# Antibody substitutions against a RelE/ParE family toxin

The target was a type II toxin-antitoxin system RelE/ParE family toxin from Prosthecobacter sp.

Target sequence, whose residues carry no prefix below: MPLQAIRSHQSILDLEEIWSYIAQDSELHADRWIIKLNEHMLHLAAHNGLGRPRPELAAGLRSSPLKDYIVFYRSLGETGIEVIRVLHSSRDIRPEFFGG

Starting antibody Fv, with heavy (H:) and light (L:) chains each numbered sequentially: VH: EVKLEESGGGLVQAGGSMKLSCVASGFLFGYFSMNWVRQSPEKGLEWVAEIQDVLDGSATHYAESVKGRFSISRDDSRSTVYLQMNNLRAEDTGIYYCTRALSPTRPVMGYWGQGTSVTVSS VL: DIVLTQSPASLAVSPGQRATISCRPSESVRYGTRDYLNWFQQKPGQPPKLLIYAASTLASGVPARFTGSGSGTDFSLNIHPMEEDDIAMYFCQQDALLPLTFGGGTKLEIK

In silico complex, binder last:
């Protein structure tokens, strides 16, 4: 079965925002950085228990950092994840970012 | 630099089959969604098929007019997308373009090949 | 399916003047704060080229004389000042909902 790293609508918008910020300097660099985030998501999909549990933010939520960004996700089963948000580590991260 | 090169078009009899290829160069191909779009004088630009990136399981979607007859696939190790066309009809005649997503996060059809011509004779 | 109605079908504009092309989707292409409406240019013998995505965001390498505006069901492409290099077919396209659909095109000519 293929590994699943399903990206929510809001996480796609997060990634577009990150891309746009980096692309002000270099579109090639922006593509490569987003690809590194996507590789991290595939790694989390294969090992979905690696991220830190974040029940204070939302039920079932886990987080895993890559450099200055944090991938927030839920497990889909034994393997696979749903990526809920990708946020810069400097932000004041609150439960409202996750639907509630 | 992103380059897309379609091939495999030509003349084919109605009811026949044909396989188009699109070779992409210069980057991590599997992280971009790909599309086929065709163009004819009668119907203008018409989306044909989509294959999504590896994170979305390379899921496929088809225009209603080609469902069950066409199959899109990708070989990420060769940076190639394919369109298998079966049971071809006269209305499938046109120029077939391969497109790549603008970025890994924006599936907008940002890059287009030069196209390959498909003519279906009756 | 979302039908995109472009007008006019043909337009002739003198160099230095303004060209305005309209695109009206049969239902809204706006979801959240984003309009899923793109503009393409196609010169004879060439594939379409992306000009504008998300209604108003200029694609890389596209001159600033191209501007996109509108929301929901009413969109415009504006070219000012018009240059001879802008002679082409112009298409709007939506990516809000499958199947992806294109407008019928507008032929832009020098007057």
């Amino acid at each position: 079965m293929p590994l699943q790293a399903i990206r929510s609508h809001q996480s796609i918008l997060d990634l577009e925002e990150i891309w746009s910020y980096i692309a002000q300097d270099s579109e090639l660099h922006a593509d490569r950085w987003i690809i590194k985030l996507n590789e991290h998501m595939l790694h989390l999909a294969a090992h979905n228990g690696l991220g830190r549990p974040r029940p204070e933010l939302a039920a079932g939520l886990r987080s895993s950092p890559l450099k200055d960004y944090i991938v927030f996700y839920r497990s889909l089963g034994e393997t696979g994840i749903e990526v809920i948000r990708v946020l810069h580590s400097s932000r004041d991260i609150r439960p409202e970012f996750f639907g509630g | 630099e992103v380059k897309l090169e379609e091939s495999g078009g030509g003349l084919v009899q109605a009811g026949g089959s044909m396989k188009l290829s699109c070779v992409a160069s210069g980057f991590l191909f599997g992280y971009f969604s790909m599309n086929w779009v065709r163009q004819s004088p009668e119907k203008g630009l018409e989306w044909v098929a989509e294959i999504q990136d590896v994170l979305d399981g390379s899921a496929t979607h088809y225009a209603e007019s080609v469902k069950g007859r066409f199959s899109i696939s990708r070989d990420d190790s060769r940076s190639t997308v394919y369109l298998q066309m079966n049971n071809l009809r006269a209305e499938d005649t046109g120029i077939y373009y391969c497109t790549r997503a603008l970025s890994p996060t924006r599936p907008v059809m940002g890059y287009w090949g030069q196209g390959t011509s498909v003519t279906v004779s009756s | 399916d979302i039908v995109l109605t472009q007008s006019p079908a043909s337009l002739a504009v003198s160099p230095g003047q303004r060209a305005t092309i309209s695109c009206r989707p049969s239902e809204s292409v706006r979801y959240g704060t984003r309009d899923y409406l793109n503009w393409f240019q196609q010169k004879p013998g060439q594939p379409p080229k992306l000009l504008i995505y998300a209604a108003s965001t200029l694609a890389s390498g596209v001159p600033a004389r191209f501007t996109g505006s509108g929301s929901g069901t009413d969109f415009s492409l504006n070219i000012h000042p018009m240059e001879e290099d802008d002679i082409a077919m112009y298409f709007c396209q939506q990516d809000a909902l499958l199947p992806l659909t294109f407008g019928g095109g507008t032929k832009l000519e020098i007057k």

Every structure and binding outcome here came from computation, and none was measured in the lab.

## H:Threonine 105 to tyrosine

H:Thr105, in CDR-H3, rested against the target's Leu15 and Glu16. Tyrosine left the antibody a much weaker predicted binder. The variant could not be placed on the target with confidence, perhaps because a large ring did not fit so close to the helix.

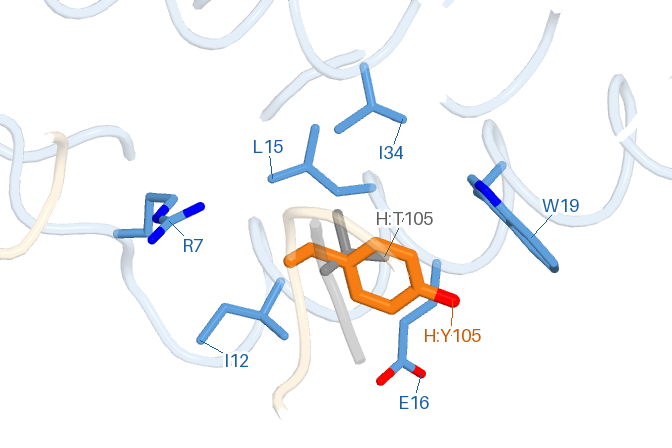
H:Threonine 105 to tyrosine near Leu15, Glu16 and Trp19, with the old side chain gray, the new one orange and target residues blue. Only one of the repeated predictions is pictured each time, with dashes for its possible hydrogen bonds; only those that persist from model to model count as bonds in the text.

## H:Tyrosine 31 to isoleucine

H:Tyr31, in CDR-H1, lay across the target's Ile35, Asn38, Glu39 and Leu42. For the isoleucine variant, predicted binding deteriorated sharply. No reliable arrangement of the complex emerged. Those four residues span two helical turns, probably more surface than a short, branched side chain could cover.

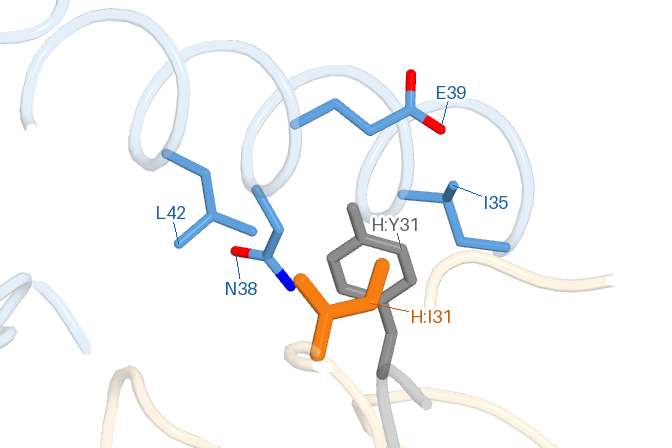
H:Tyrosine 31 to isoleucine beside Ile35, Asn38, Glu39 and Leu42.

## H:Arginine 106 to isoleucine

H:Arg106, in CDR-H3, touched the target's Glu16 and hydrogen-bonded to Ser20. The computed result for isoleucine was tighter binding, and this variant became the working design.

Isoleucine kept the Glu16 contact and exchanged the hydrogen bond for contact with Trp19. Elsewhere, Arg7 lost its salt bridge to H:Asp53 and its contact with H:Leu55. Covering the tryptophan with a nonpolar side chain seemed to outweigh those losses. Arginine had formed no salt bridge here, so its charge may have contributed little.

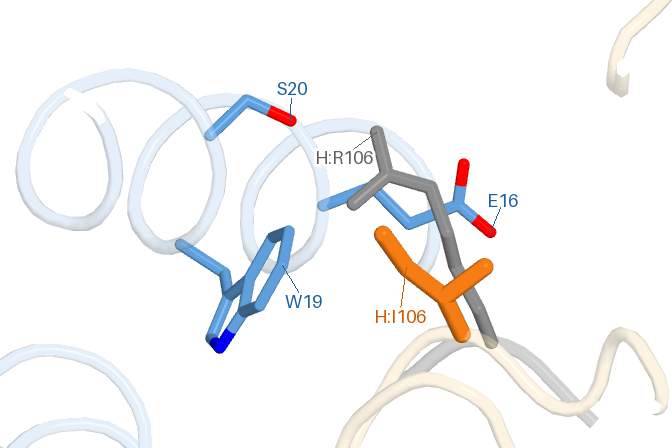
H:Arginine 106 to isoleucine beside Glu16, Trp19 and Ser20.

## H:Threonine 105 to valine

In the working design, H:Thr105 touched the target's Leu15, Glu16, Trp19 and Ile34. Valine left the antibody about as good a binder in the prediction and was not kept. It held all those contacts except Trp19. Valine has nearly threonine's shape but no hydroxyl, so alongside the tyrosine result, this suggested that size mattered more than polarity.

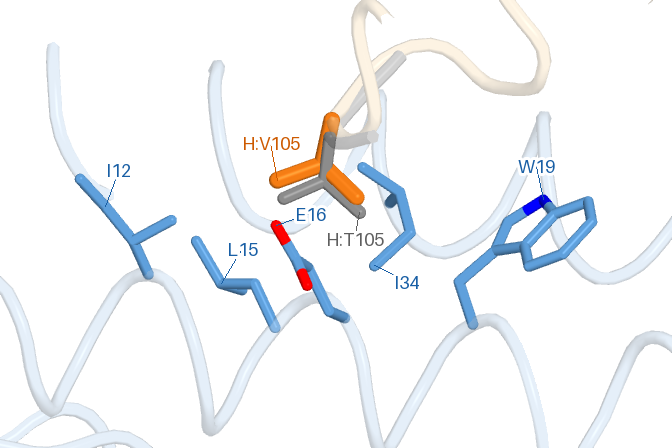
H:Threonine 105 to valine among Ile12, Leu15, Glu16, Trp19 and Ile34.

## L:Threonine 57 to lysine

L:Thr57, in CDR-L2, had no consistent contact with the target. With lysine, predicted binding improved, and the substitution joined the working design.

The longer, positive side chain formed salt bridges with the target's Glu16 and Glu17, the likely source of the gain. Other contacts shifted too: H:Leu102 met Trp19, L:Arg34 settled against Glu16, and L:Tyr53 hydrogen-bonded to Ser20. Meanwhile, H:Asp56 lost its salt bridge to Arg7, and H:Thr105 left Glu16.

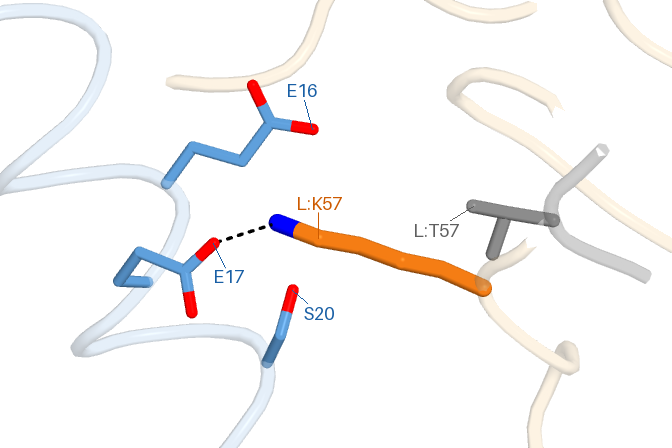
L:Threonine 57 to lysine near Glu16, Glu17 and Ser20.

## L:Tyrosine 31 to arginine

L:Tyr31, in CDR-L1, only grazed the target's His9. Computed binding for arginine was essentially unaltered, and the working design kept tyrosine. Arginine brushed His9 just as lightly, suggesting that this position was too peripheral for the change in chemistry to count.

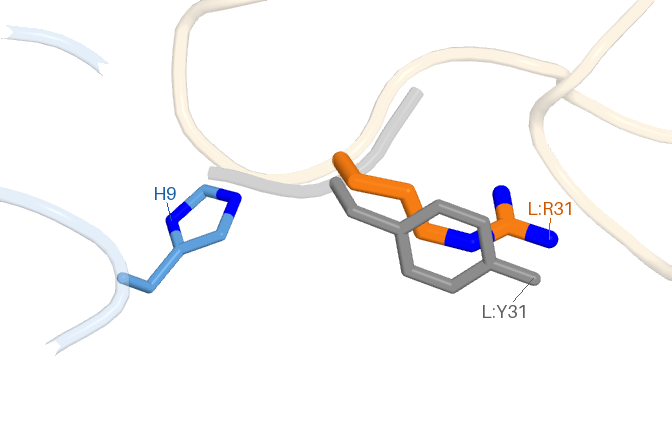
L:Tyrosine 31 to arginine beside His9.

## H:Proline 104 to valine

H:Pro104, in CDR-H3, nestled against the target's Asp31, Ile34 and Ile35. Valine made the antibody a far weaker predicted binder.

The contacts did not readily explain this. Valine retained all three and added a backbone hydrogen bond to Asp31. Elsewhere, gains at Trp19 and His9 came with losses at Trp19, Glu17 and Glu27. Proline restricts the backbone, so it may have held the loop in a shape that suited the target.

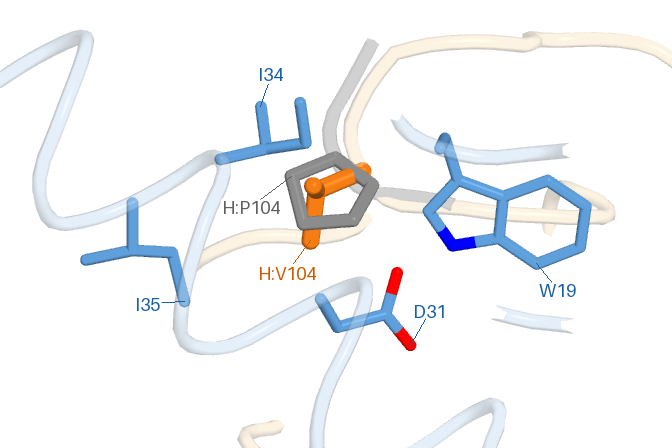
H:Proline 104 to valine among Trp19, Asp31, Ile34 and Ile35.

## H:Tyrosine 31 to tryptophan and L:glycine 32 to serine

By now H:Tyr31 touched the target's Ile35 and hydrogen-bonded to Glu39, while L:Gly32, in CDR-L1, skimmed His9. For this double variant, modelled binding improved, and both substitutions were carried forward.

Tryptophan spread over Ile35, Asn38, Glu39 and Leu42, serine lightly touched His9 and Leu13, and H:Asp56 regained its salt bridge to Arg7. A broad ring would plausibly suit this stretch of helix, in keeping with isoleucine's poor showing, but neither substitution was tested alone.

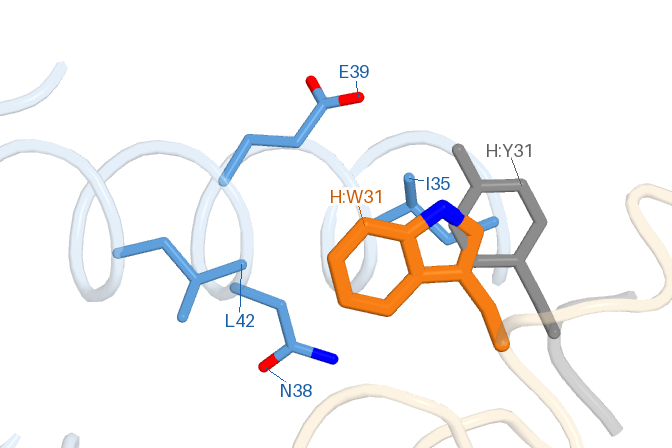
H:Tyrosine 31 to tryptophan beside Ile35, Asn38, Glu39 and Leu42.

## H:Threonine 105 to valine in the updated design

H:Thr105 now contacted the target's Leu15 and Ile34. Computed binding for valine was again about the same, so threonine stayed. Valine kept both contacts and added Glu16, while L:Lys57 lost its salt bridge to that glutamate. The two similarly shaped side chains appeared interchangeable here.

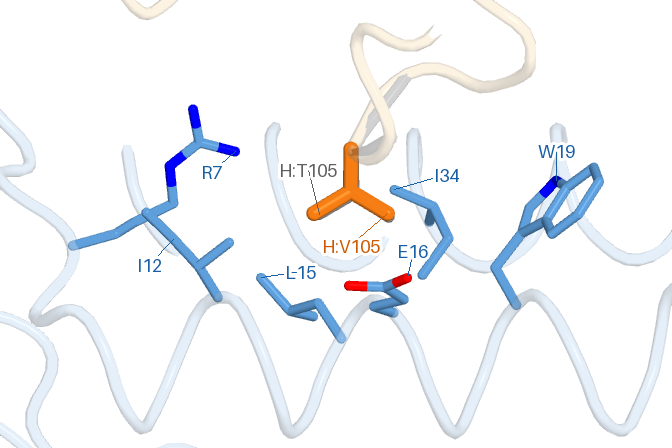
H:Threonine 105 to valine near Leu15, Glu16, Trp19 and Ile34.

## H:Serine 103 to glycine

H:Ser103, in CDR-H3, leaned on the target's Trp19. Glycine left an equally good predicted binder and was not adopted. It made only glancing contact with Trp19 and Asp31, and H:Trp31 slipped off Leu42. The serine side chain apparently contributed little, perhaps because its neighbors also covered Trp19.

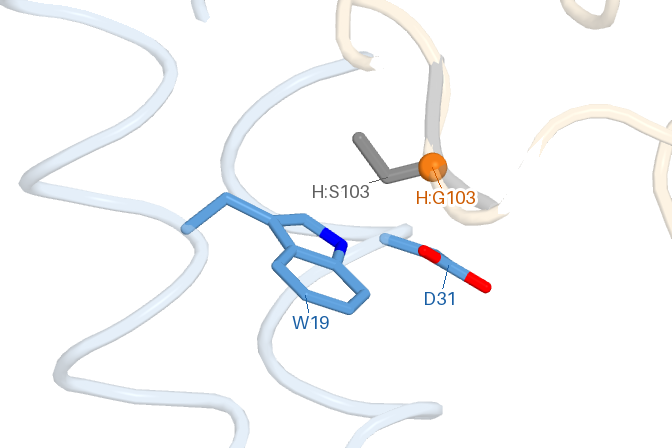
H:Serine 103 to glycine beside Trp19 and Asp31.

## H:Aspartate 56 to threonine and H:serine 103 to asparagine

H:Asp56, in CDR-H2, formed a salt bridge with the target's Arg7, and H:Ser103 touched Trp19. With both replaced, predicted binding deteriorated greatly.

Threonine hardly reached Arg7, although H:Asp53 took over the salt bridge and H:Leu55 gained a backbone hydrogen bond to Ala5. Asparagine stayed on Trp19, but H:Leu102 lost that contact, H:Thr105 lost Ile34, and H:Phe32 lost Asp31. Either the missing charge or crowding in CDR-H3 could have been responsible, though an earlier variant had improved despite losing the H:Asp56 bridge.

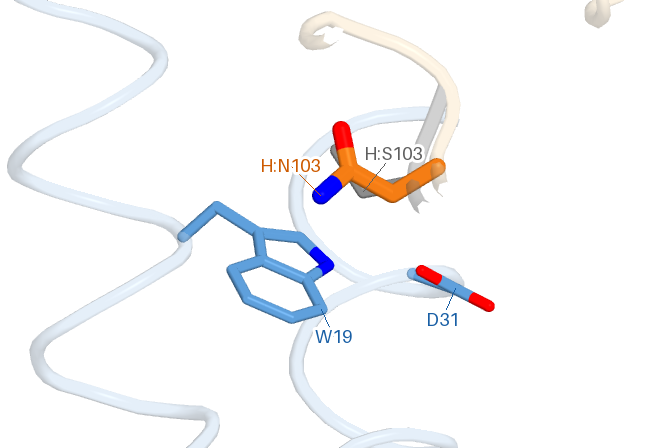
H:Serine 103 to asparagine beside Trp19 and Asp31.

## H:Proline 104 to arginine and L:tyrosine 31 to leucine

H:Pro104 sat against the target's Asp31, Ile34 and Ile35, and L:Tyr31 rested on His9. The computation gave much weaker binding for this pair, with no trustworthy placement of the antibody. Losing proline was the likelier cause, since valine there had also fared badly, whereas L:Tyr31 had tolerated arginine. The two effects were not separated, however.

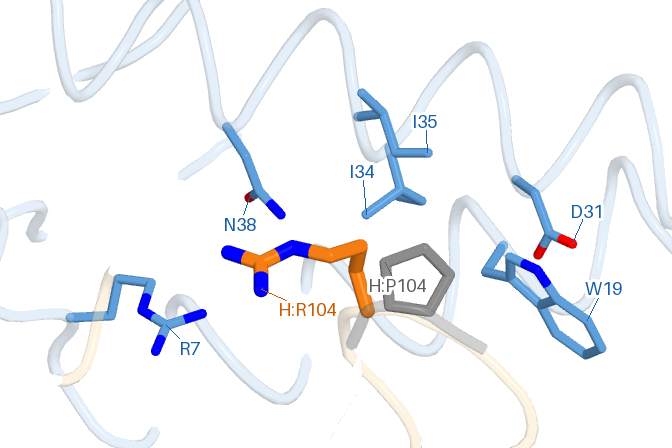
H:Proline 104 to arginine, overlaid on the earlier design's pose, near Trp19, Asp31, Ile34 and Ile35.

## H:Tryptophan 31 to leucine and L:lysine 57 to asparagine

H:Trp31 covered the target's Ile35, Asn38, Glu39 and Leu42, while L:Lys57 paired with Glu16. These substitutions left a far weaker predicted binder, whose position on the target was uncertain. The variant lacked both an aromatic ring and a positive charge that earlier results had favored, and either loss may have mattered.

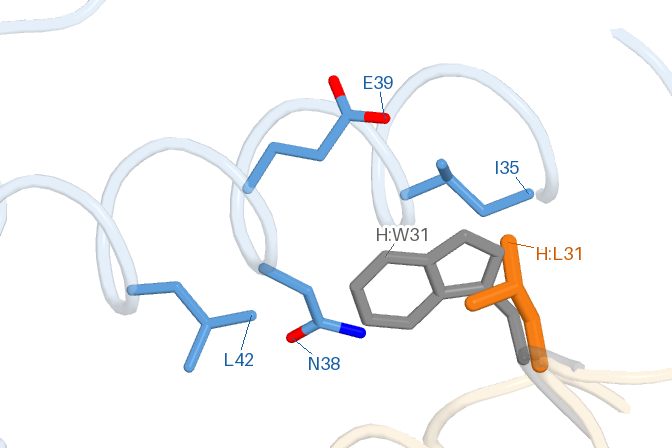
H:Tryptophan 31 to leucine beside Ile35, Asn38, Glu39 and Leu42.

## L:Arginine 34 to proline

L:Arg34, in CDR-L1, lay along the target's Leu13 and Glu16 and formed a salt bridge with the latter. For the proline variant, modelled binding fell steeply.

Proline kept only a faint contact with Leu13. Although H:Thr105 regained Glu16, L:Lys57 lost its bridge to it, L:Tyr53 lost Ser20, and H:Leu102 lost Trp19. Removing the charge probably hurt, and proline may also have distorted the loop.

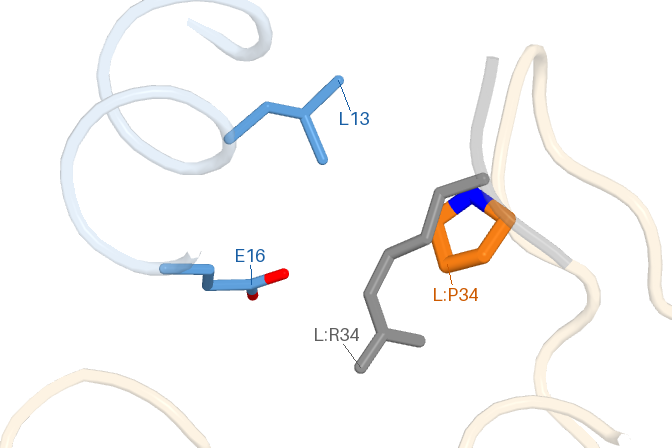
L:Arginine 34 to proline beside Leu13 and Glu16.

## H:Leucine 55 to threonine and L:tyrosine 53 to serine

H:Leu55, in CDR-H2, touched the target's Arg7, Asn38 and Leu42, and the framework residue L:Tyr53 hydrogen-bonded to Ser20. Computed binding for the pair was far weaker.

Threonine kept Arg7 and made a backbone hydrogen bond with Ala5, but lost Asn38 and Leu42. Serine had no lasting target contact. H:Leu102 also left Trp19, and H:Tyr111 and L:Ser60 each lost a contact with Glu27. Both replacements may simply have been too short, though their shares of the loss were unknown.

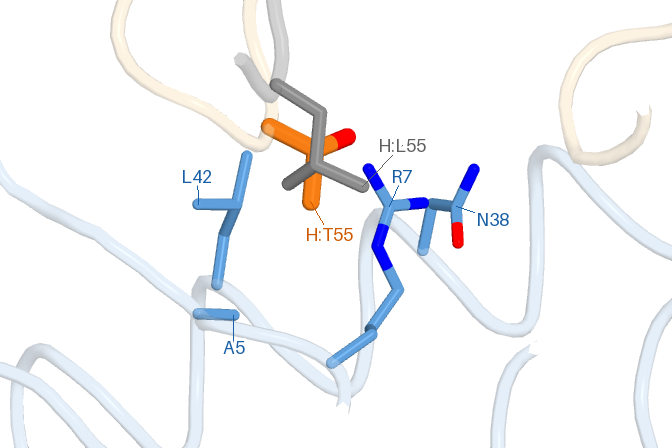
H:Leucine 55 to threonine near Ala5, Arg7, Asn38 and Leu42.

## H:Leucine 55 to tryptophan and L:tyrosine 53 to isoleucine

H:Leu55 again started against the target's Arg7, Asn38 and Leu42, with L:Tyr53 bonded to Ser20. This pair left the antibody a weaker predicted binder.

Tryptophan kept leucine's contacts and added Ala5 and Met41, while isoleucine made no persistent contact. H:Trp31 lost Leu42, and the salt bridges from H:Asp56 and L:Lys57 disappeared. The missing Ser20 hydrogen bond, common to both variants at these positions, was one possible cause, and crowding by the new ring was another.

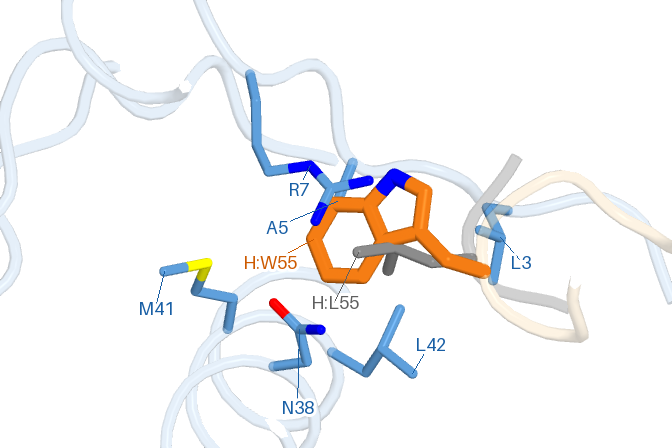
H:Leucine 55 to tryptophan among Ala5, Arg7, Asn38, Met41 and Leu42.

## The final design and what the target favors

The best design combined H:arginine 106 to isoleucine, L:threonine 57 to lysine, H:tyrosine 31 to tryptophan and L:glycine 32 to serine. It was predicted to bind far better than the start, with a confidently modelled interface.

Final sequence: VH: EVKLEESGGGLVQAGGSMKLSCVASGFLFGWFSMNWVRQSPEKGLEWVAEIQDVLDGSATHYAESVKGRFSISRDDSRSTVYLQMNNLRAEDTGIYYCTRALSPTIPVMGYWGQGTSVTVSS VL: DIVLTQSPASLAVSPGQRATISCRPSESVRYSTRDYLNWFQQKPGQPPKLLIYAASKLASGVPARFTGSGSGTDFSLNIHPMEEDDIAMYFCQQDALLPLTFGGGTKLEIK

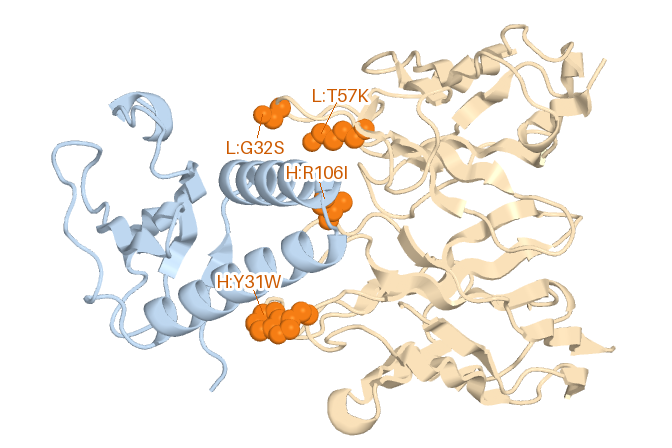
The final complex, with the target pale blue, the antibody pale orange and side chains that differ from the start as orange spheres.

The predictions favored a binder that covered two helical stretches of the target. Along the one running from Asp31 to Leu42, they preferred a large aromatic at H:31 and proline at H:104. Along the other, they preferred nonpolar isoleucine at H:106 against Trp19, a compact threonine or valine at H:105 beside Leu15, and positive side chains at L:34 and L:57 facing Glu16.

Paired substitutions gave less certain support for keeping H:Leu55 and H:Asp56 near the target's Arg7, and L:Tyr53 within reach of Ser20. There was some latitude at L:31 and H:103, which tolerated arginine and glycine respectively.

The changes to avoid, by these predictions, were a bulky ring at H:105, a smaller aliphatic side chain at H:31, and the loss of H:Pro104 or L:Arg34.